User: The target is a bacterial ArsR family transcriptional regulator.

Target sequence: MAKTKISKLAKALADETRCKIFELIAKSKEISCKEITERIGLRQPTISHHLKILTESGLVNVRREGQFHYFSINKKTLAEFSNYLAQFQKAI

Starting nanobody, numbered sequentially along its chain: QLQLVESGGGLVQAGGSMRLSCAASRNIAEFMMGWHRQAPGKQRELVAKILVQFPNYADSVKGRFTISRDNTKNTVYLQMNSLKVEDTAVYYCAAFNIVTPTVYWGQGTQVTVSS

This is the structural model for those sequences.
């Protein structure tokens, strides 16, 4: 995994609110922006901003169905990032 | 390339609470952050660490200590509750860069718990 991809993934999960959104998506097979907004309780533009960062990092996939956007975990990217981090479990 | 400065230590009575801070000289988003401690005559031991937003604790502090990070302030915290005399130690902030593997240490802050 390239250093620039690792850095982007780490930064994508560096925000506490964005990490809560990520965890909600991870617990769902697939979830809409509306449902995320309702569950997190922030304004939709704030949620959309965080979702853009998560999708651009590659951690989250988006599927369009008409005007609706549905979000799910990118299992391949998450597995690669998790495997990379596992080697440092005892570093400190 | 990374400097860590601990603060918040001092004297506290058993059963009390204390919050340690670790200020980093630059952004810490790509670092695993941690707190270690060294009591007199003992080896340095891990207290808590946080990888991304996921904390991990030594068994001796679970339920009493909470590690957290504020990446917008480049700061890591250790909230210590229900302090015991055996928590007396020098507490060190540590950082591990997950992109370019390197470990950094602070100079430590003394925590003394009196009975």
């Amino acid at each position: 995994m390239a250093k620039t991809k690792i850095s982007k993934l780490a930064k994508a999960l560096a925000d506490e609110t964005r990490c809560k959104i990520f965890e909600l998506i991870a617990k769902s097979k697939e979830i809409s922006c509306k449902e995320i907004t309702e569950r997190i309780g922030l304004r939709q533009p704030t949620i959309s901003h965080h979702l853009k960062i998560l999708t651009e990092s590659g951690l989250v996939n988006v599927r369009r169905e008409g005007q609706f956007h549905y979000f799910s975990i990118n299992k391949k990217t998450l597995a690669e990032f998790s495997n990379y981090l596992a080697q440092f479990q005892k570093a400190i | 390339q990374l400097q860590l400065v601990e603060s918040g230590g001092g004297l506290v009575q058993a059963g009390g609470s204390m919050r340690l801070s670790c200020a980093a000289s630059r952004n810490i988003a790509e670092f695993m952050m941690g707190w270690h401690r060294q009591a007199p005559g003992k080896q340095r031991e891990l207290v808590a660490k946080i990888l991304v937003q996921f904390p991990n604790y030594a068994d001796s502090v679970k339920g009493r200590f909470t590690i957290s990070r504020d990446n917008t302030k480049n700061t890591v915290y250790l909230q210590m509750n229900s302090l015991k005399v055996e928590d007396t130690a020098v507490y060190y902030c540590a950082a591990f860069n997950i992109v370019t593997p390197t470990v950094y240490w602070g100079q430590g802050t003394q925590v003394t718990v009196s009975s």

Model: All structures and binding effects here are computational predictions, not experimental measurements.

User: The binder's E30, in CDR1, hydrogen-bonds to target S7. What is the expected affinity change for the E30A mutant?

Model: A large decrease. The mutant has no reliable predicted binding position. Alanine cannot make that side-chain hydrogen bond, which may matter in this starting design.

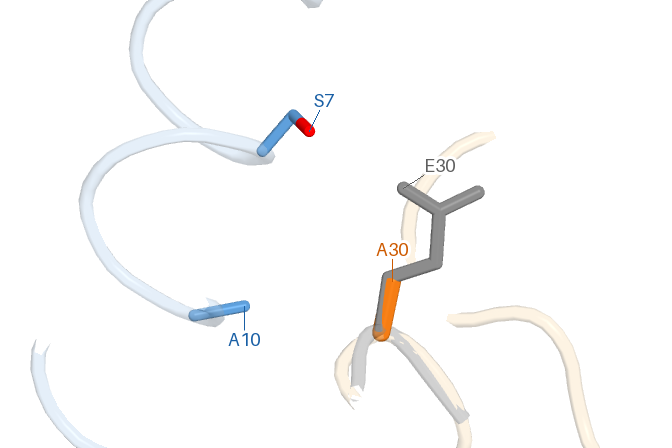
E30A overlaid on the starting pose, with the old side chain gray, the new one orange, and target S7 and A10 blue. Throughout, dashed lines are the polar contacts of just the one model drawn; the text goes by what most predictions agree on, which may be fewer bonds.

User: In CDR3, V99 rests against target K3, I6 and S7. Suppose V99I is introduced. What happens to binding?

Model: It probably weakens. Isoleucine keeps those contacts and adds a backbone hydrogen bond to K3, so the contacts don't explain the drop.

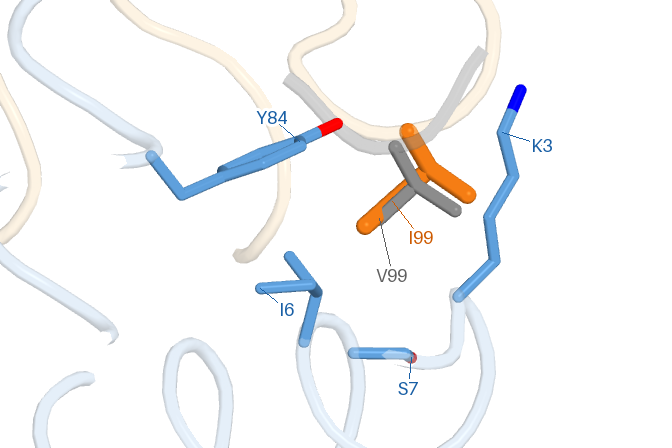
V99I beside target K3, I6, S7 and Y84.

User: V103, also in CDR3, touches target I92. How's binding affected by V103Y?

Model: Negatively, the predictions say. Tyrosine meets target A91 instead, and binder M32 also picks up A91. Giving up the hydrophobic contact with I92 may outweigh those additions.

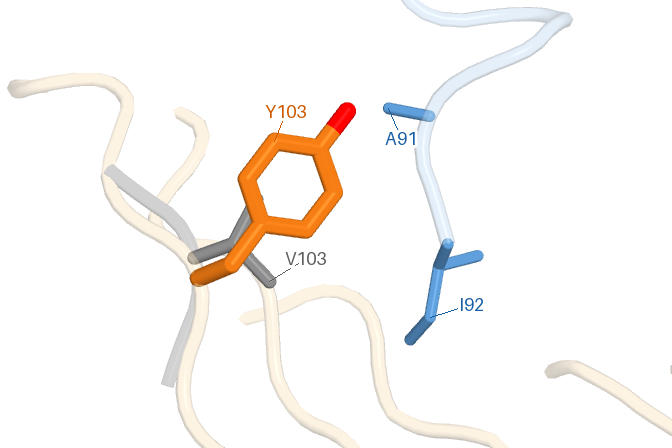
V103Y with target A91 and I92.

User: K49, in CDR2, hydrogen-bonds to the target's Q89 backbone. What happens to binding in the K49H mutant?

Model: It likely falls sharply, and no dependable complex emerges. Histidine, shorter and mostly uncharged, may be unable to reach and hold that backbone.

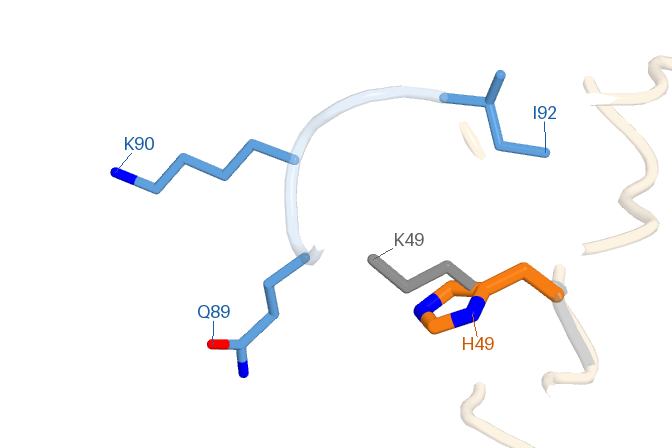
K49H overlaid on the starting pose, near target Q89, K90 and I92.

User: F96, in CDR3, lies against target F88 and A91. What affinity change is expected for F96N?

Model: A large decrease. The mutant cannot be placed with confidence. A small polar amide is presumably a poor substitute for a ring on this hydrophobic surface.

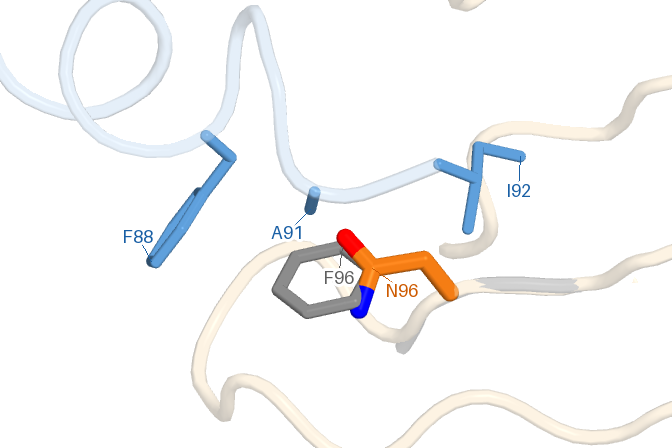
F96N overlaid on the starting pose, near target F88, A91 and I92.

User: G34, in CDR1, only grazes target I92. Suppose the binder carries G34L. What does binding do?

Model: It probably weakens. Leucine does settle against I92, so contacts alone don't account for this. Its bulk might strain the surrounding binder residues.

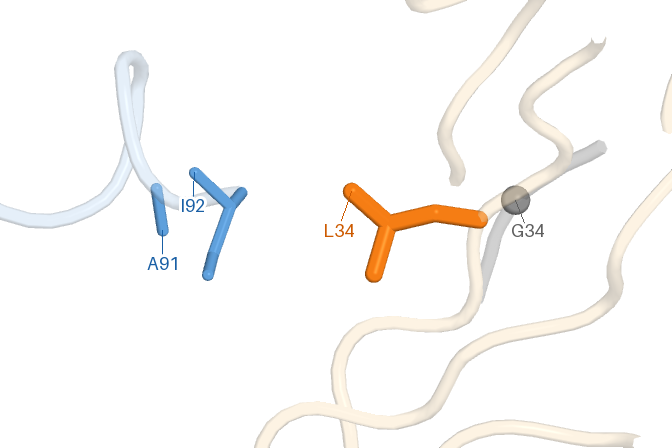
G34L with target A91 and I92.

User: F54, in CDR2, just brushes target E23. How's binding affected by F54W?

Model: Positively, by prediction, and this mutant becomes the current lead. Tryptophan leans on target C19 and hydrogen-bonds to E23. Its larger ring and NH donor may suit this partly polar spot better than phenylalanine does.

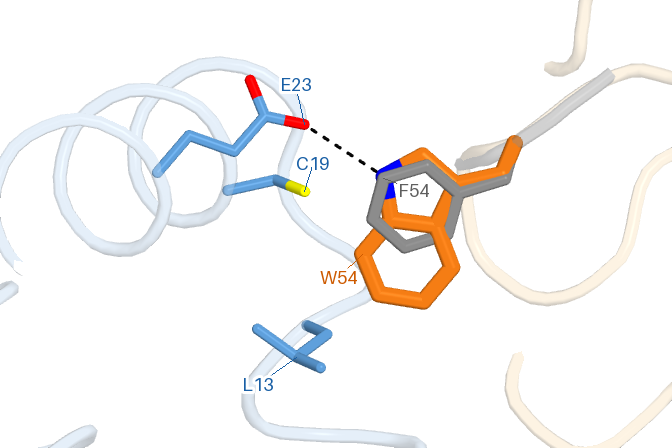
F54W among target L13, C19 and E23.

User: I98, in CDR3, contacts target I6, L85 and F88, and its backbone hydrogen-bonds to Y84. What happens to binding with I98L?

Model: It likely goes down. Leucine retains Y84 and L85 but loses I6 and F88, suggesting that isoleucine's branching fits this hydrophobic patch better.

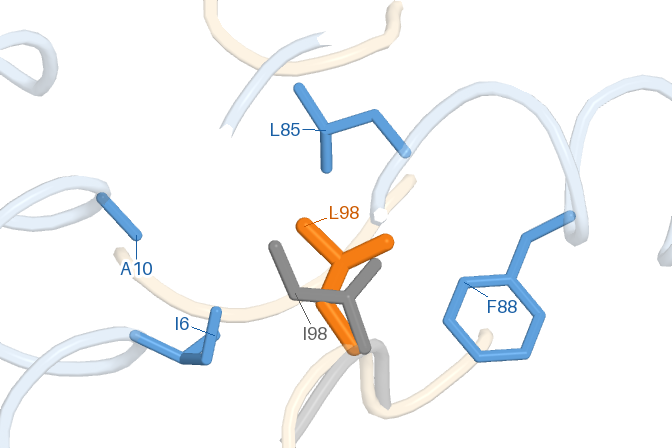
I98L among target I6, A10, L85 and F88.

User: In the current lead, F96 touches target F88, A91 and I92. What is the expected affinity change for F96P?

Model: A steep decrease, with no trustworthy binding arrangement. Proline removes the aromatic surface and may also distort the CDR3 backbone.

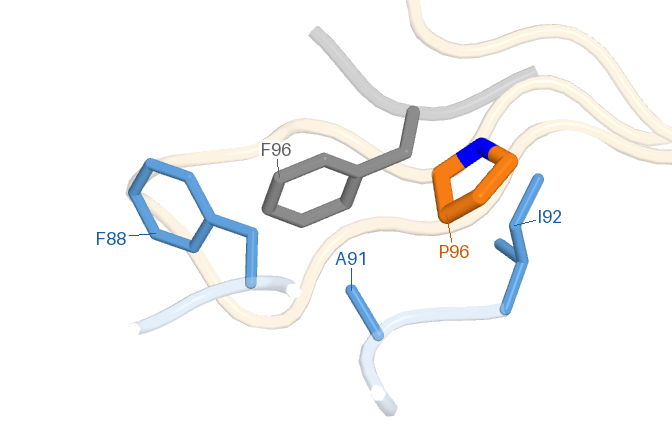
F96P overlaid on the lead's pose, near target F88, A91 and I92.

User: Suppose F96S replaces that same ring instead. What happens to binding?

Model: It probably weakens greatly, again without a convincing complex. Asparagine, proline and serine all fare badly, pointing to the large hydrophobic ring as the missing ingredient.

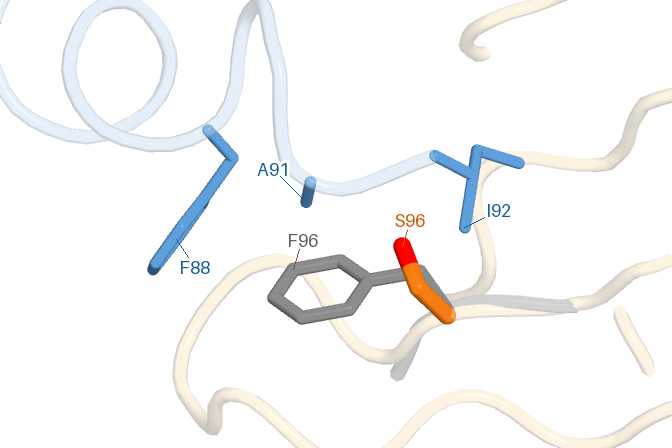
F96S overlaid on the lead's pose, near target F88, A91 and I92.

User: Q53, in CDR2, hydrogen-bonds to the target's A14 backbone and touches C19. How's binding affected by Q53R?

Model: Very negatively, in the predictions. The mutant's placement is too uncertain to assign contacts. A long, charged side chain may be hard to accommodate here.

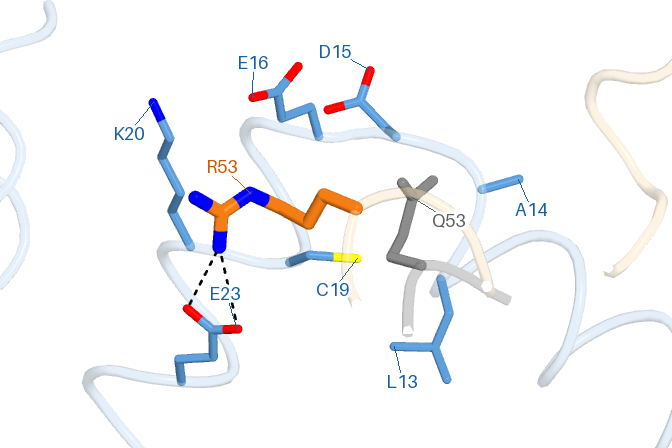
Q53R near target A14, D15, E16, C19 and K20.

User: V52, in CDR2, sits against target L13. What happens to binding in the V52F mutant?

Model: It likely goes up a lot, and V52F joins F54W in the current lead. Phenylalanine spans target A10, L13 and F81, plausibly filling a hydrophobic hollow too large for valine. Binder Q53 gains target E16, while W54 gains L13 and F22. The gain comes despite binder E30 and Q53 losing their hydrogen bonds and I98 leaving target I6.

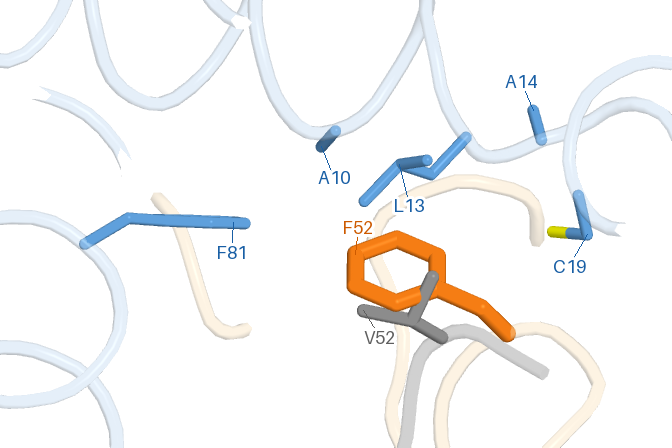
V52F among target A10, L13, A14, C19 and F81.

User: Binder V99 still touches target K3, I6 and S7. What affinity change is expected for V99F?

Model: A large decrease. The ring keeps I6 and S7 but trades K3 for A10. Binder N71 loses its hydrogen bond to the target's A14 backbone and T100 leaves K3, although binder A29 and I98 gain A14 and F88, respectively. Together with V99I, this suggests little room beyond valine.

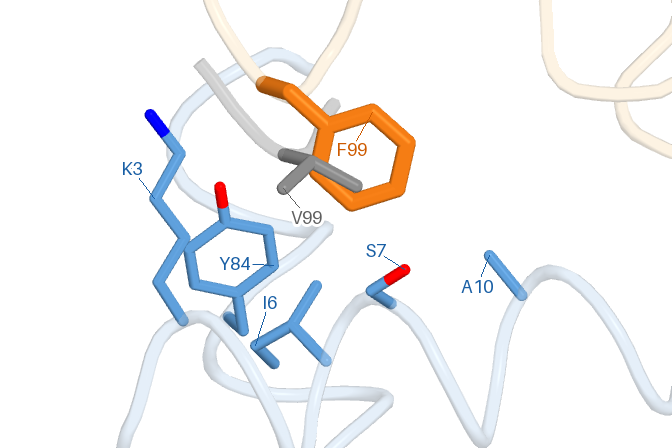
V99F beside target K3, I6, S7, A10 and Y84.

User: T100, in CDR3, rests on target K3. Suppose T100N is introduced. What does binding do?

Model: It probably changes little, so threonine stays. Asparagine keeps the K3 contact and adds a hydrogen bond there, while binder L51 loses target L85. These effects may cancel.

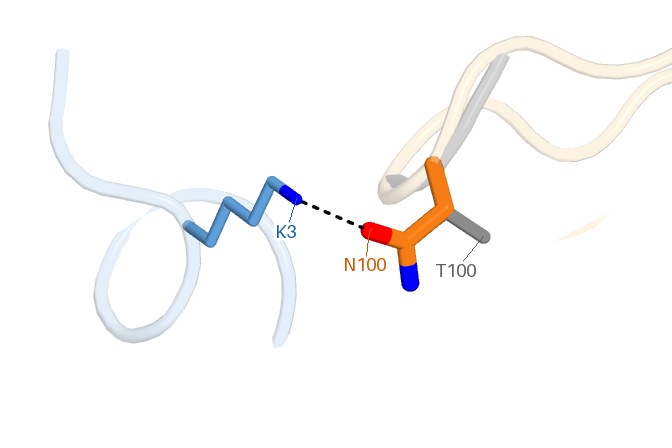
T100N next to target K3.

User: Binder V103 contacts target I92. How's binding affected by V103F?

Model: It isn't, really, as modelled, and valine stays. Phenylalanine covers target A91 and I92, binder A29 gains A14, and binder E30 and I98 gain A10. Possibly offsetting that, binder H36 leaves I92, L51 leaves L85, and K49 loses its bond to Q89.

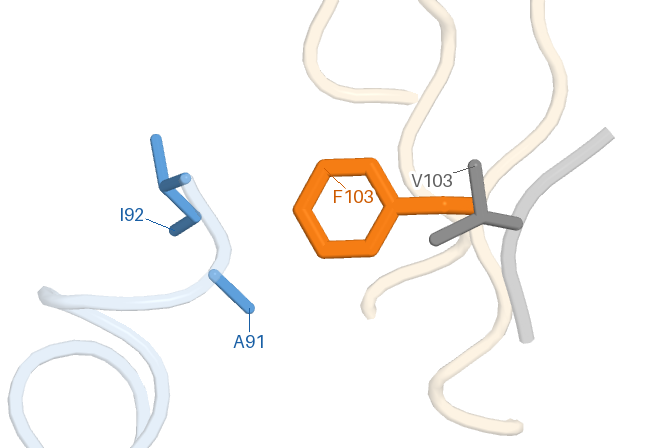
V103F with target A91 and I92.

User: Returning to binder T100, against target K3, what happens to binding with T100I?

Model: It likely stays put, and the mutation isn't kept. Isoleucine makes no lasting target contact, which suggests this position contributes little.

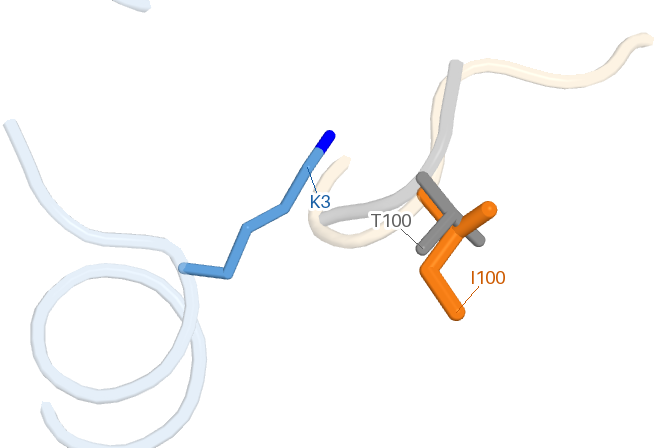
T100I with target K3.

User: Binder Q53 now touches target E16 and C19. What is the expected affinity change for Q53Y?

Model: An increase, and Q53Y enters the current lead. Tyrosine lies across target A14, D15, E16 and C19. Its flat, neutral ring may cover this turn between helices in a way that glutamine and arginine cannot. Binder L51 loses target L85.

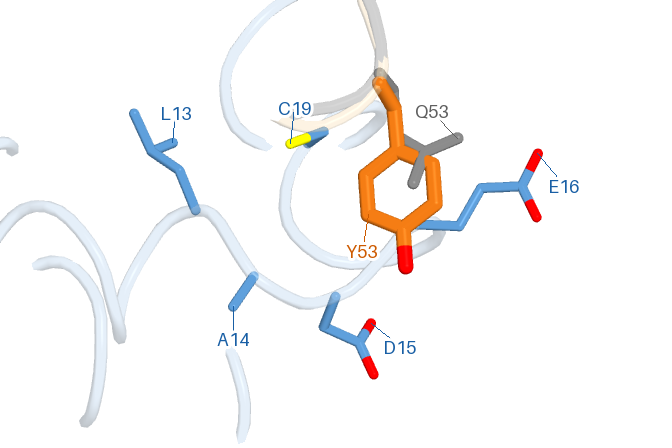
Q53Y along target L13, A14, D15, E16 and C19.

User: Binder W54 contacts target L13, C19, F22 and E23, and hydrogen-bonds to E23. Suppose W54A is introduced. What happens to binding?

Model: Probably little change at all, and tryptophan stays. Alanine has no persistent contact, but binder Y53 gains a hydrogen bond to the target's A14 backbone, which may compensate. With F52 and Y53 present, tryptophan appears dispensable despite its many contacts.

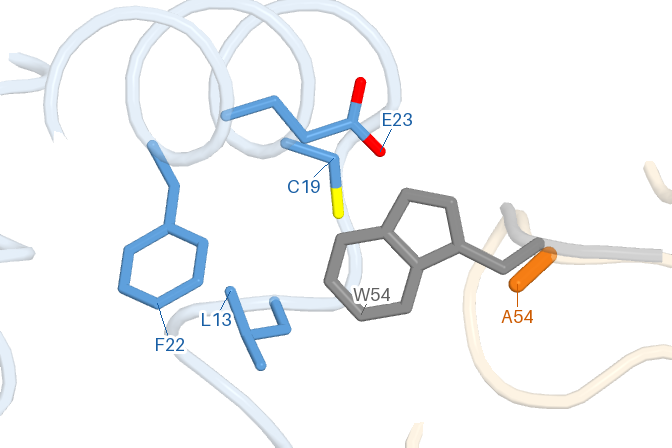
W54A with target L13, C19, F22 and E23.

User: A29, in CDR1, only skims target A10 and A14. How's binding affected by A29Y?

Model: Hardly at all, by prediction, so alanine stays. Tyrosine reaches target K11 and A14, but the added contact brings no evident benefit.

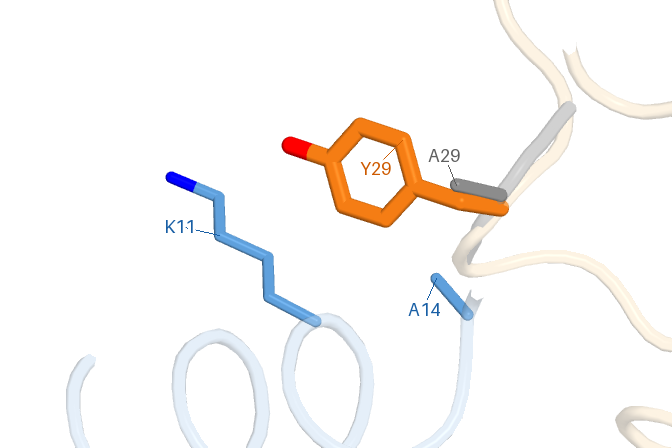
A29Y beside target K11 and A14.

User: Which design comes out best overall?

Model: The one carrying V52F, Q53Y and F54W. It is predicted to bind far better than the starting nanobody, with a confidently modelled interface.

Its sequence: QLQLVESGGGLVQAGGSMRLSCAASRNIAEFMMGWHRQAPGKQRELVAKILFYWPNYADSVKGRFTISRDNTKNTVYLQMNSLKVEDTAVYYCAAFNIVTPTVYWGQGTQVTVSS

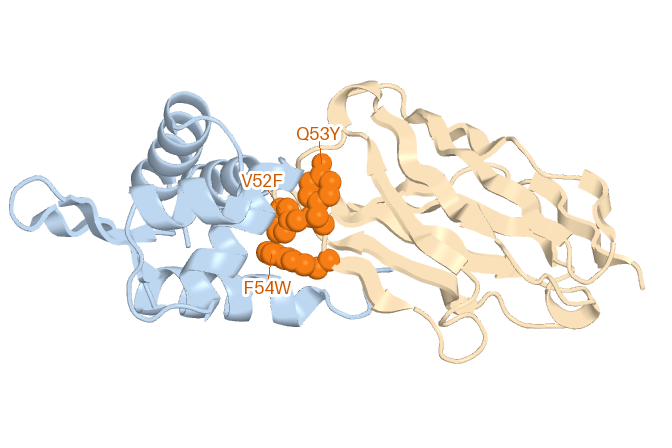
The whole complex, with the target pale blue, the binder pale orange, and the V52F, Q53Y and F54W side chains as orange spheres.

User: What does this target want from a binder?

Model: The predictions favor aromatic side chains in CDR2: phenylalanine at 52 against target A10, L13 and F81, and tyrosine at 53 across the turn around target D15. Tryptophan beats phenylalanine at 54, though alanine does about as well once those neighbors are in place.

They also favor closely fitted hydrophobic residues in CDR3: a ring at 96 against target F88, A91 and I92, isoleucine at 98 by target L85, and compact valine at 99 on the target's first helix. Binder K49 is worth keeping for its reach to the target's Q89 backbone. Binder E30 matters in the starting design, although its hydrogen bond later disappears.

The predictions disfavor small polar residues or proline at 96, arginine at 53, histidine at 49, leucine at 34 or 98, extra bulk at 99, and tyrosine at 103. Binder positions 29 and 100 tolerate the mutations tried, but extra contacts there bring no predicted gain in affinity.